# A nanobody against the strand face of a DUF4783 domain

A tyrosine stands out from the strands of this target, a DUF4783 domain-containing protein from a Bacteroidota bacterium. Around it lie nonpolar side chains and basic residues, with an acidic cluster farther along the face.

Target sequence: MIIFYLAPGDKIKFYMGRVIKYLGVAILLGYGVSIWAEDGLPVLPGEVISAMKSGNASLLARYFNSSIELEIMGKDAIYSKSQAEMIMKDFFSKNSPVNFTVRFEGGPENARYAVGTLATSRGNYRVNILIKDNLIHQLRIDRE

Starting nanobody (VHH): EVQLVESGGGLVQAGGSLRLSCVASGIISRSSVFAWYRQPPGNERDWVATITSLIDIYADSVKGRFTVSRDNAKNTLYLQMNSLEPEDTATYYCWDPWNEIWGQGTLVTVSS

Structure prediction before any mutation:
Amino acid sequence: MIIFYLAPGDKIKFYMGRVIKYLGVAILLGYGVSIWAEDGLPVLPGEVISAMKSGNASLLARYFNSSIELEIMGKDAIYSKSQAEMIMKDFFSKNSPVNFTVRFEGGPENARYAVGTLATSRGNYRVNILIKDNLIHQLRIDRE
Amino acid sequence: EVQLVESGGGLVQAGGSLRLSCVASGIISRSSVFAWYRQPPGNERDWVATITSLIDIYADSVKGRFTVSRDNAKNTLYLQMNSLEPEDTATYYCWDPWNEIWGQGTLVTVSS
């Protein structure tokens, strides 16, 4: 499908339902039709969304980069994957998720960012996730 | 209310340089993610670069020519644009995904 559609930013190369990329003219020439197969795909891997919704720190950690920046309620530091997993496990134990809704997503396919709302037993949190090469490089959580 | 204000645009000849500024009205965290976008005349908004605490990421069309930076003491983000080409003509915007805020934009015109 060849659709260009502007959310904030980068959809021009790509996608959606709402979806498309720039190679639309080249597609009419027959060369670019298959290039868009990945356009309109979700910014976040589905398992990341599932892990956030269910409070599954070990599943979420499968997507952590080996060095990840984690900011929770203003405490910002760089952690190993295993340290970040433990921190998220503690966070989820104290804030049982009810739902996670992606509110905004953008960036190029190899470096995506998303903002969402994590609804928990203790209230709502604003979550920012930076994904590069399908791995989480930054995760920021603050109360909404 | 958080606001972003771009400045530094103007008319420049091909091969020249400009530095754009984006001043944020709020405190910039070290973990804050910001992006630069541009909208060429009559076209849609294109991603240019993203600045993060760990890495800075560039569109292929500007890699090697543009550099992003930040000065947290001044709540200011920069886009240094070198080796400008007529195709770089656009209104340049900064974007704060955390607050979902765009700036008003600053026009850059590159003449041949």

Residues are numbered sequentially along each chain, not by an antibody scheme. Every structure and binding effect described here was computed, so each is a plausible estimate and none is a measurement.

In the starting model, the nanobody's CDR3 lay against that tyrosine, Tyr113, and target Phe104. CDR2 reached target Leu130, Lys132 and Glu69, while CDR1 met target Glu71 and Asp76. Each variant was compared with the parent sequence, meaning the best design up to that point.

## The CDR loops across the strands

V33G + S53G + I57N was predicted to bind more weakly. In the parent sequence, binder Val33 grazed target Gln138, Ser53 hydrogen-bonded to target Glu69 and Gln138, and Ile57 rested on target Ala111. The variant had no reliable pose, and the loss could not be assigned to one change.

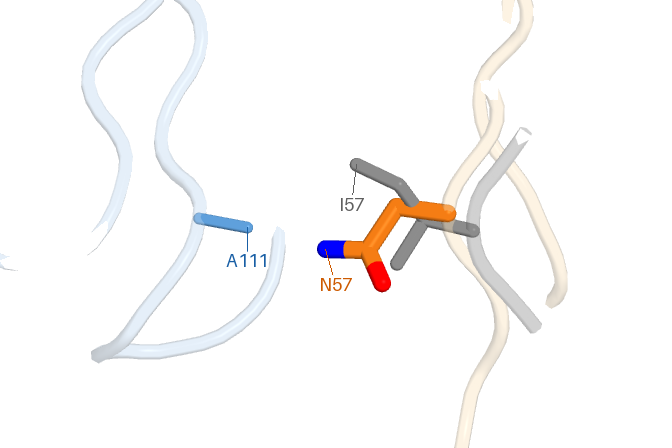
I57N beside target Ala111, with the old side chain gray, the new one orange and target residues blue. The close-ups each come from a single predicted structure, whose polar contacts are dashed; some don't hold up in repeat predictions, and the text doesn't count them.

S53D alone weakened the modelled interaction. No dependable pose emerged, but replacing the serine hydroxyl with a carboxylate would remove a hydrogen-bond donor and put negative charge beside target Glu69, a likely source of repulsion.

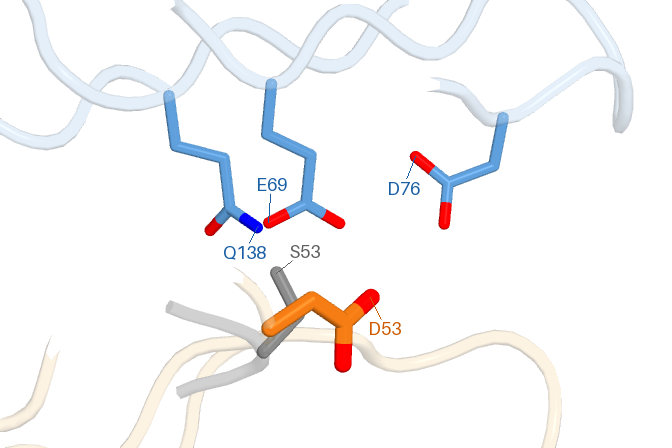
S53D with target Glu69, Asp76 and Gln138.

With S29T + S53I + W98F, predicted binding was also weaker. Binder Ser29 had only brushed the target, whereas Trp98 had lain across target Arg126, Asn128, Arg140 and Asp142. Phenylalanine offers a smaller ring, and isoleucine cannot make Ser53's hydrogen bonds. Either could have mattered, but the pose was too uncertain to tell.

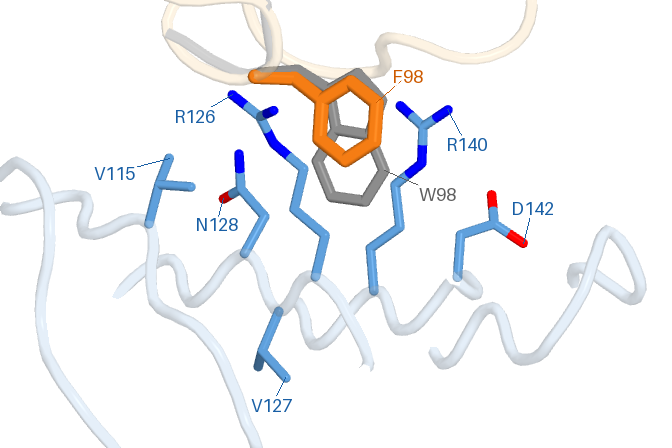
W98F laid onto the parent's pose, near target Arg126, Asn128, Arg140 and Asp142.

S31N + L54Y + P97Y gave a weaker modelled interaction. Binder Ser31 had hydrogen-bonded to target Glu71, Leu54 had touched Glu69 and Ile78, and Pro97 had sat against Phe104 and Tyr113. Every replacement was larger, so crowding was possible, though no convincing pose was found. The starting design remained the parent sequence.

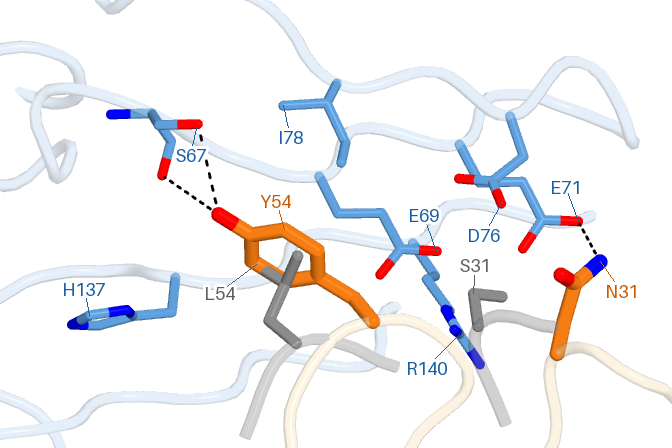
S31N and L54Y among target Glu69, Glu71, Asp76, Ile78 and His137.

## Around target Leu130 and Tyr113

I55F was predicted to bind far more tightly. The binder's isoleucine had packed against target Lys132, while phenylalanine reached Leu130 and His137 as well. Its broad ring probably covered this largely nonpolar patch better. The pose shifted, bringing binder Val33 and Thr50 onto Tyr113 and moving Leu54 from Ile78 to His137. This variant became the parent sequence.

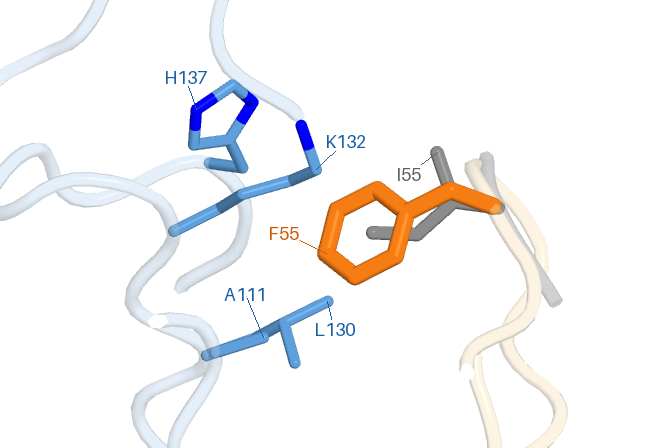
I55F with target Leu130, Lys132 and His137.

V33I, in CDR1, made the modelled interaction stronger. Isoleucine kept the valine's contact with target Tyr113 and extended to Leu130, suggesting that its extra carbon filled space between them. The change was carried forward.

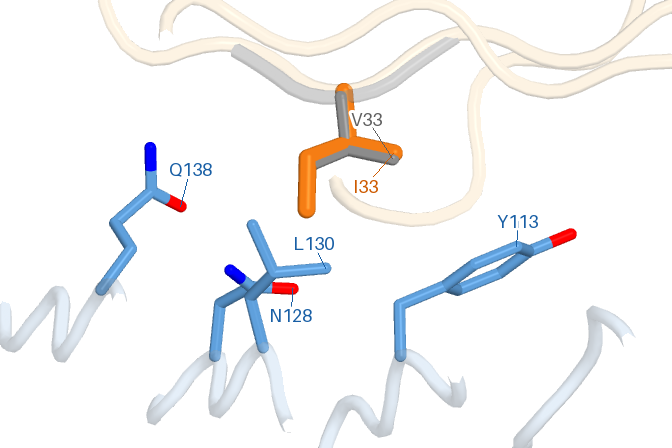
V33I with target Tyr113 and Leu130.

P97V left predicted binding about the same. Binder Pro97 had touched target Phe104 and Tyr113, but valine met only Tyr113. New packing elsewhere, including binder Ala35 on Tyr113 and Trp98 on target Ile141, may have offset the loss. The parent sequence was retained.

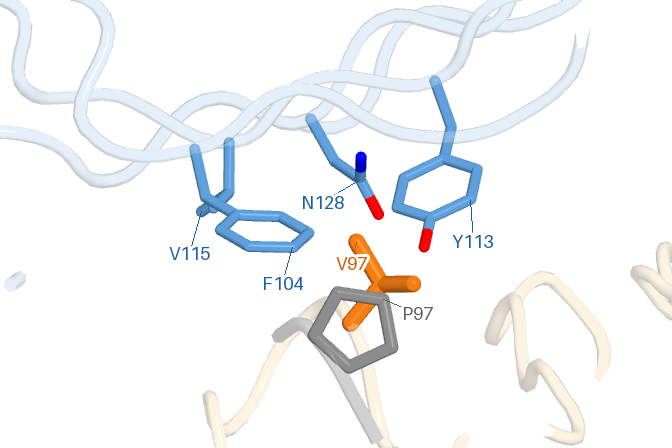
P97V near target Phe104 and Tyr113.

## The charged edges

S29F made the modelled interaction much weaker. By this stage binder Ser29 hydrogen-bonded to target Glu71, whereas phenylalanine found no stable partner. Binder Ser53 also lost its bond to target Gln138. A large nonpolar ring seemed a poor substitute for a hydroxyl beside a carboxylate.

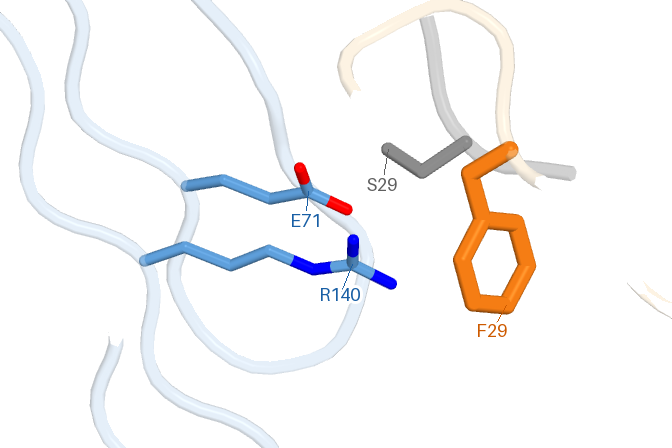
S29F near target Glu71 and Arg140.

For S31T, predicted binding was essentially unchanged. Threonine preserved the serine's hydrogen bond to target Glu71 and its backbone bond to Gln138, and added packing against Glu69 and Asp76. The extra methyl group appeared to fit without benefit, and the change was not kept.

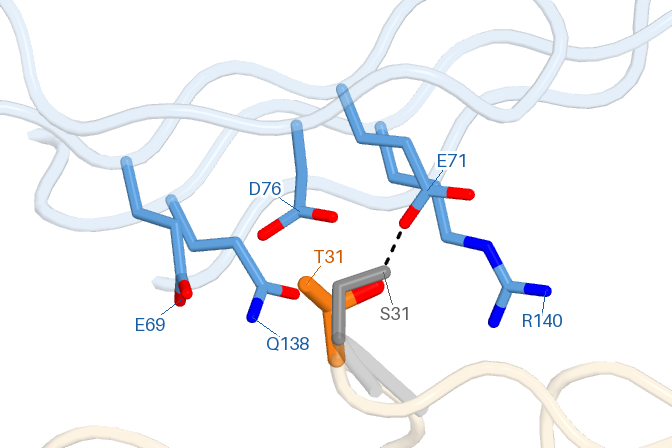
S31T with target Glu69, Glu71, Asp76 and Gln138.

E100Q made no appreciable difference to the modelled interaction. Binder Glu100 had formed a salt bridge with target Arg103, while glutamine only skimmed Arg103 and Phe104. Salt bridges near solvent often contribute little, which may have applied here. The parent sequence kept its glutamate.

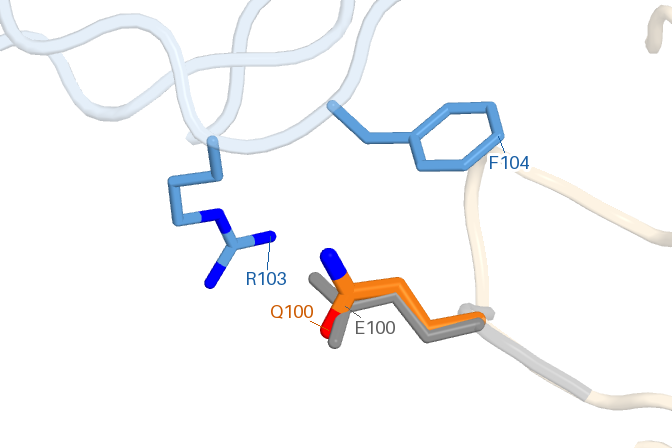
E100Q beside target Arg103 and Phe104.

S53N was predicted to bind more weakly. The binder's asparagine still hydrogen-bonded to target Glu69 but lost the serine's link to Gln138. Together with the earlier replacements here, this suggested that a short hydroxyl side chain was best placed to reach both partners.

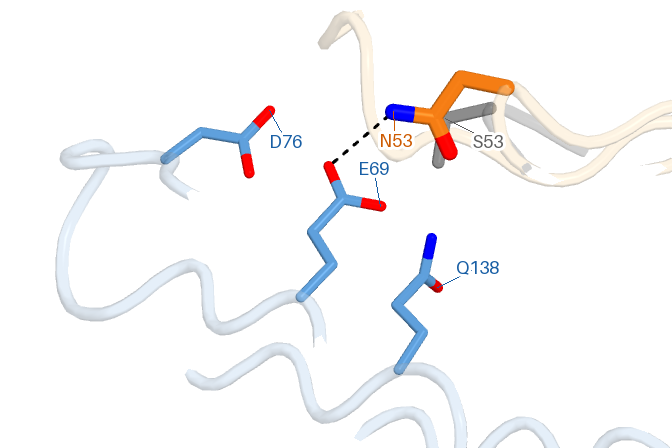
S53N with target Glu69 and Gln138, the old binder laid onto the new pose.

## CDR2 and CDR3 along the face

I57V + P97V + E100Q strengthened the modelled interaction and became the parent sequence. Binder position 57 traded target Pro108 for Asn110 while staying on Ala111. Val97 rested on Tyr113, and Gln100 packed against Phe104 in place of the Arg103 salt bridge. The pose shifted, and binder Ile33, Tyr37 and Thr50 lost contacts with Tyr113. P97V and E100Q had each been neutral, but I57V was never tested alone, so the gain belonged to the combination.

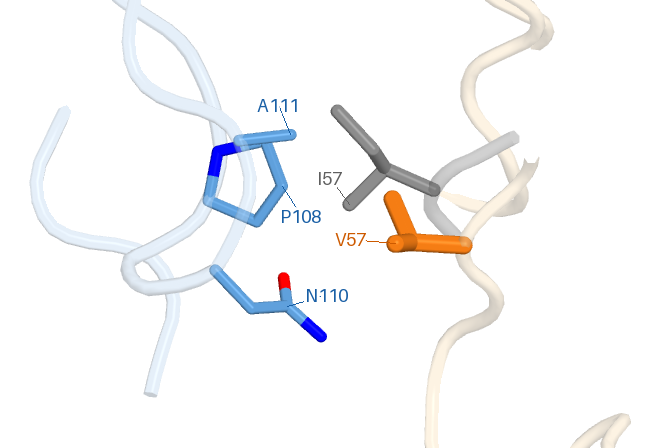
I57V with target Pro108, Asn110 and Ala111.

Predicted binding became far weaker with F55E. The binder's glutamate formed a salt bridge with target Lys132 but gave up the ring's packing on Leu130 and His137. As the pose moved, binder Ile33 also left Leu130, and Ser29 and Ser32 lost hydrogen bonds to target Glu71 and Arg140. Pairing with the lysine apparently could not replace nonpolar coverage.

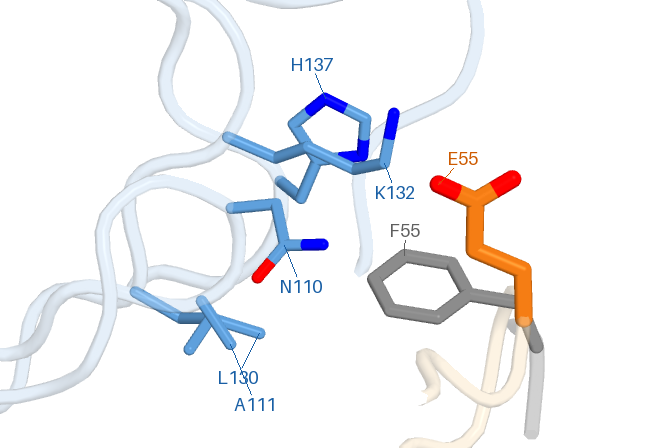
F55E with target Leu130, Lys132 and His137.

## Where CDR1 and CDR2 meet the target

S31Q greatly weakened the modelled interaction. Glutamine exchanged the serine's bond to target Glu71 for bonds to Asp76 and the Glu69 backbone. The binder shifted, separating its Leu54 from target Glu69 and its Phe55 from His137, and breaking a hydrogen bond between its Trp95 and Tyr113. The longer side chain probably found its new partners at the expense of the wider fit.

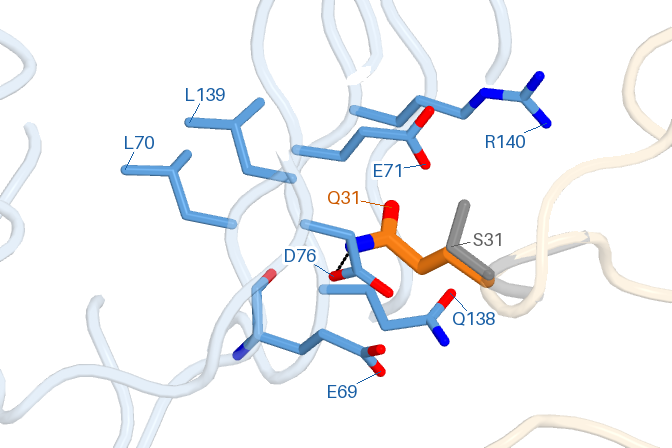
S31Q with target Glu69, Glu71, Asp76 and Gln138.

T52V was predicted to bind more weakly. Both side chains packed on target Leu130, so the direct contact did not explain the result. In the shifted pose, binder Ser53 lost its bond to target Gln138, and Leu54 moved from Glu69 and His137 to Ile78. The threonine hydroxyl may have helped hold CDR2 in shape.

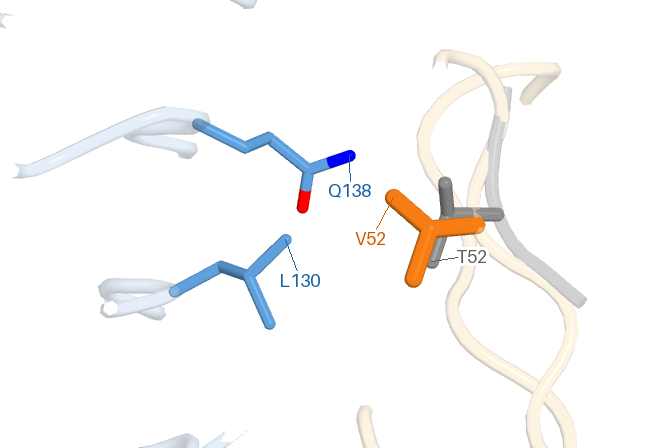
T52V beside target Leu130 and Gln138.

With S29D + R30K + V57I, the modelled interaction was much weaker. Binder Asp29 gained a salt bridge with target Arg140 but placed negative charge beside Glu71, formerly the serine's partner. Lys30 preserved the salt bridge to target Asp76, and Ile57 touched Ala111 but no longer Asn110. The pose moved, costing binder Ser32 and Trp95 their hydrogen bonds. Repulsion was a plausible cause, although no change was isolated.

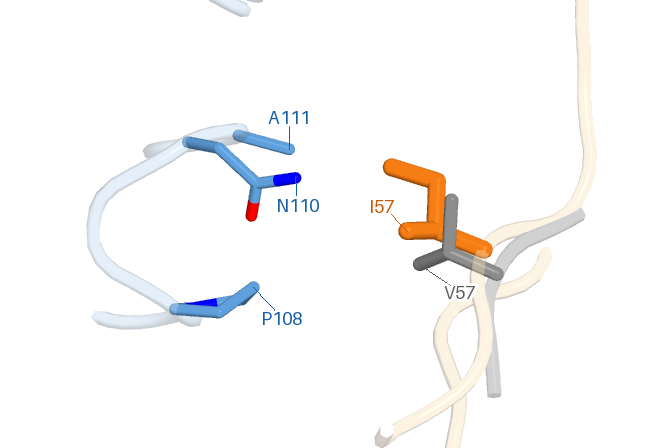
V57I near target Pro108, Asn110 and Ala111.

S31E was predicted to bind far more weakly. The binder's glutamate reached target Arg140 with a salt bridge but sat close to the like charges of Glu69, Glu71 and Asp76. The pose shifted, and binder Ser29, Ser32 and Trp95 lost hydrogen bonds. Because neutral glutamine had also fared poorly, length probably mattered along with charge.

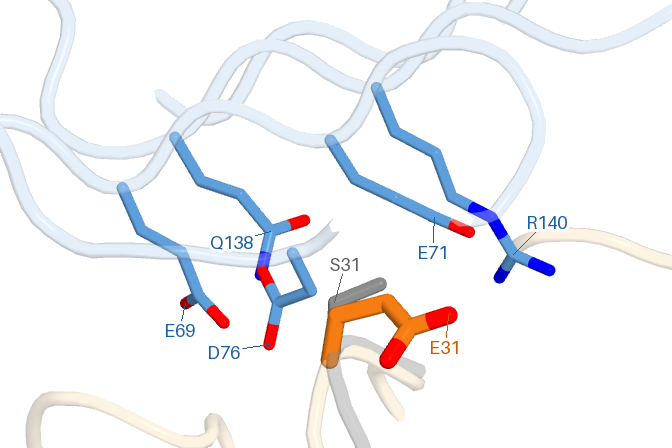
S31E among target Glu69, Glu71, Asp76 and Arg140.

V57T weakened predicted binding. The binder's valine had packed against target Asn110 and Ala111, whereas threonine only grazed Pro108 and Ala111. Binder Ile33 and Tyr37 regained contact with Tyr113, but Trp95 lost its bond there and Leu54 left target Glu69. Since threonine and valine are similar in size, the position seemed to prefer a nonpolar surface.

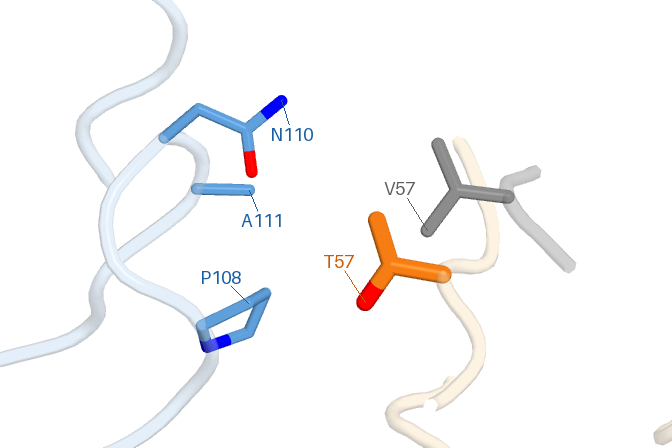
V57T with target Pro108, Asn110 and Ala111.

## The whole interface

The best design carried V33I + I55F + I57V + P97V + E100Q. It was predicted to bind far more tightly than the starting nanobody, and its interface was modelled with confidence.

Final sequence: EVQLVESGGGLVQAGGSLRLSCVASGIISRSSIFAWYRQPPGNERDWVATITSLFDVYADSVKGRFTVSRDNAKNTLYLQMNSLEPEDTATYYCWDVWNQIWGQGTLVTVSS

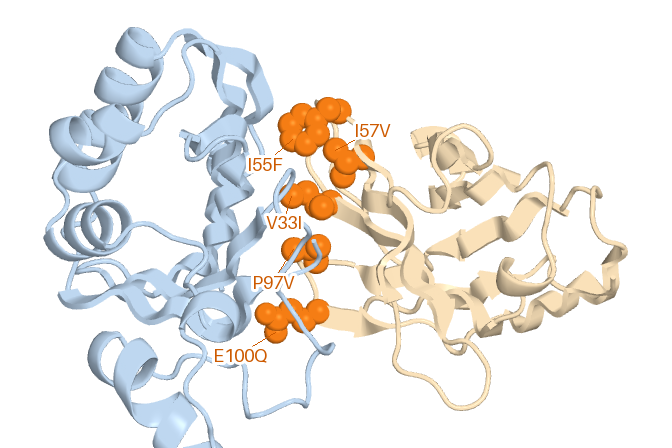
The final complex, with the target pale blue, the binder pale orange and side chains that differ from the start as orange spheres.

The predictions favor nonpolar coverage of target Leu130 and its neighbors. An aromatic ring at binder position 55, spanning Leu130, Lys132 and His137, gave the largest gain, and isoleucine at 33 added to it. Position 57 appears suited to a small nonpolar residue against target Ala111, and position 52 to threonine.

At target Glu69, Glu71 and Asp76, the predictions favor short hydroxyl side chains: serine at binder positions 29 and 53, and serine or threonine at 31. Binder Arg30 supplies a complementary charge. In CDR3, Trp95 contacts target Phe104 and Tyr113, and Trp98 covers the stretch around Arg126 and Arg140, though neither was changed alone. Positions 97 and 100 tolerated the conservative changes tried singly.

The models argue against bulky or acidic side chains beside the acidic cluster, and against trading the ring at 55 for a charge. New salt bridges to target Lys132 or Arg140 came with much weaker predicted binding, so any added contact should be weighed against the fit it disturbs.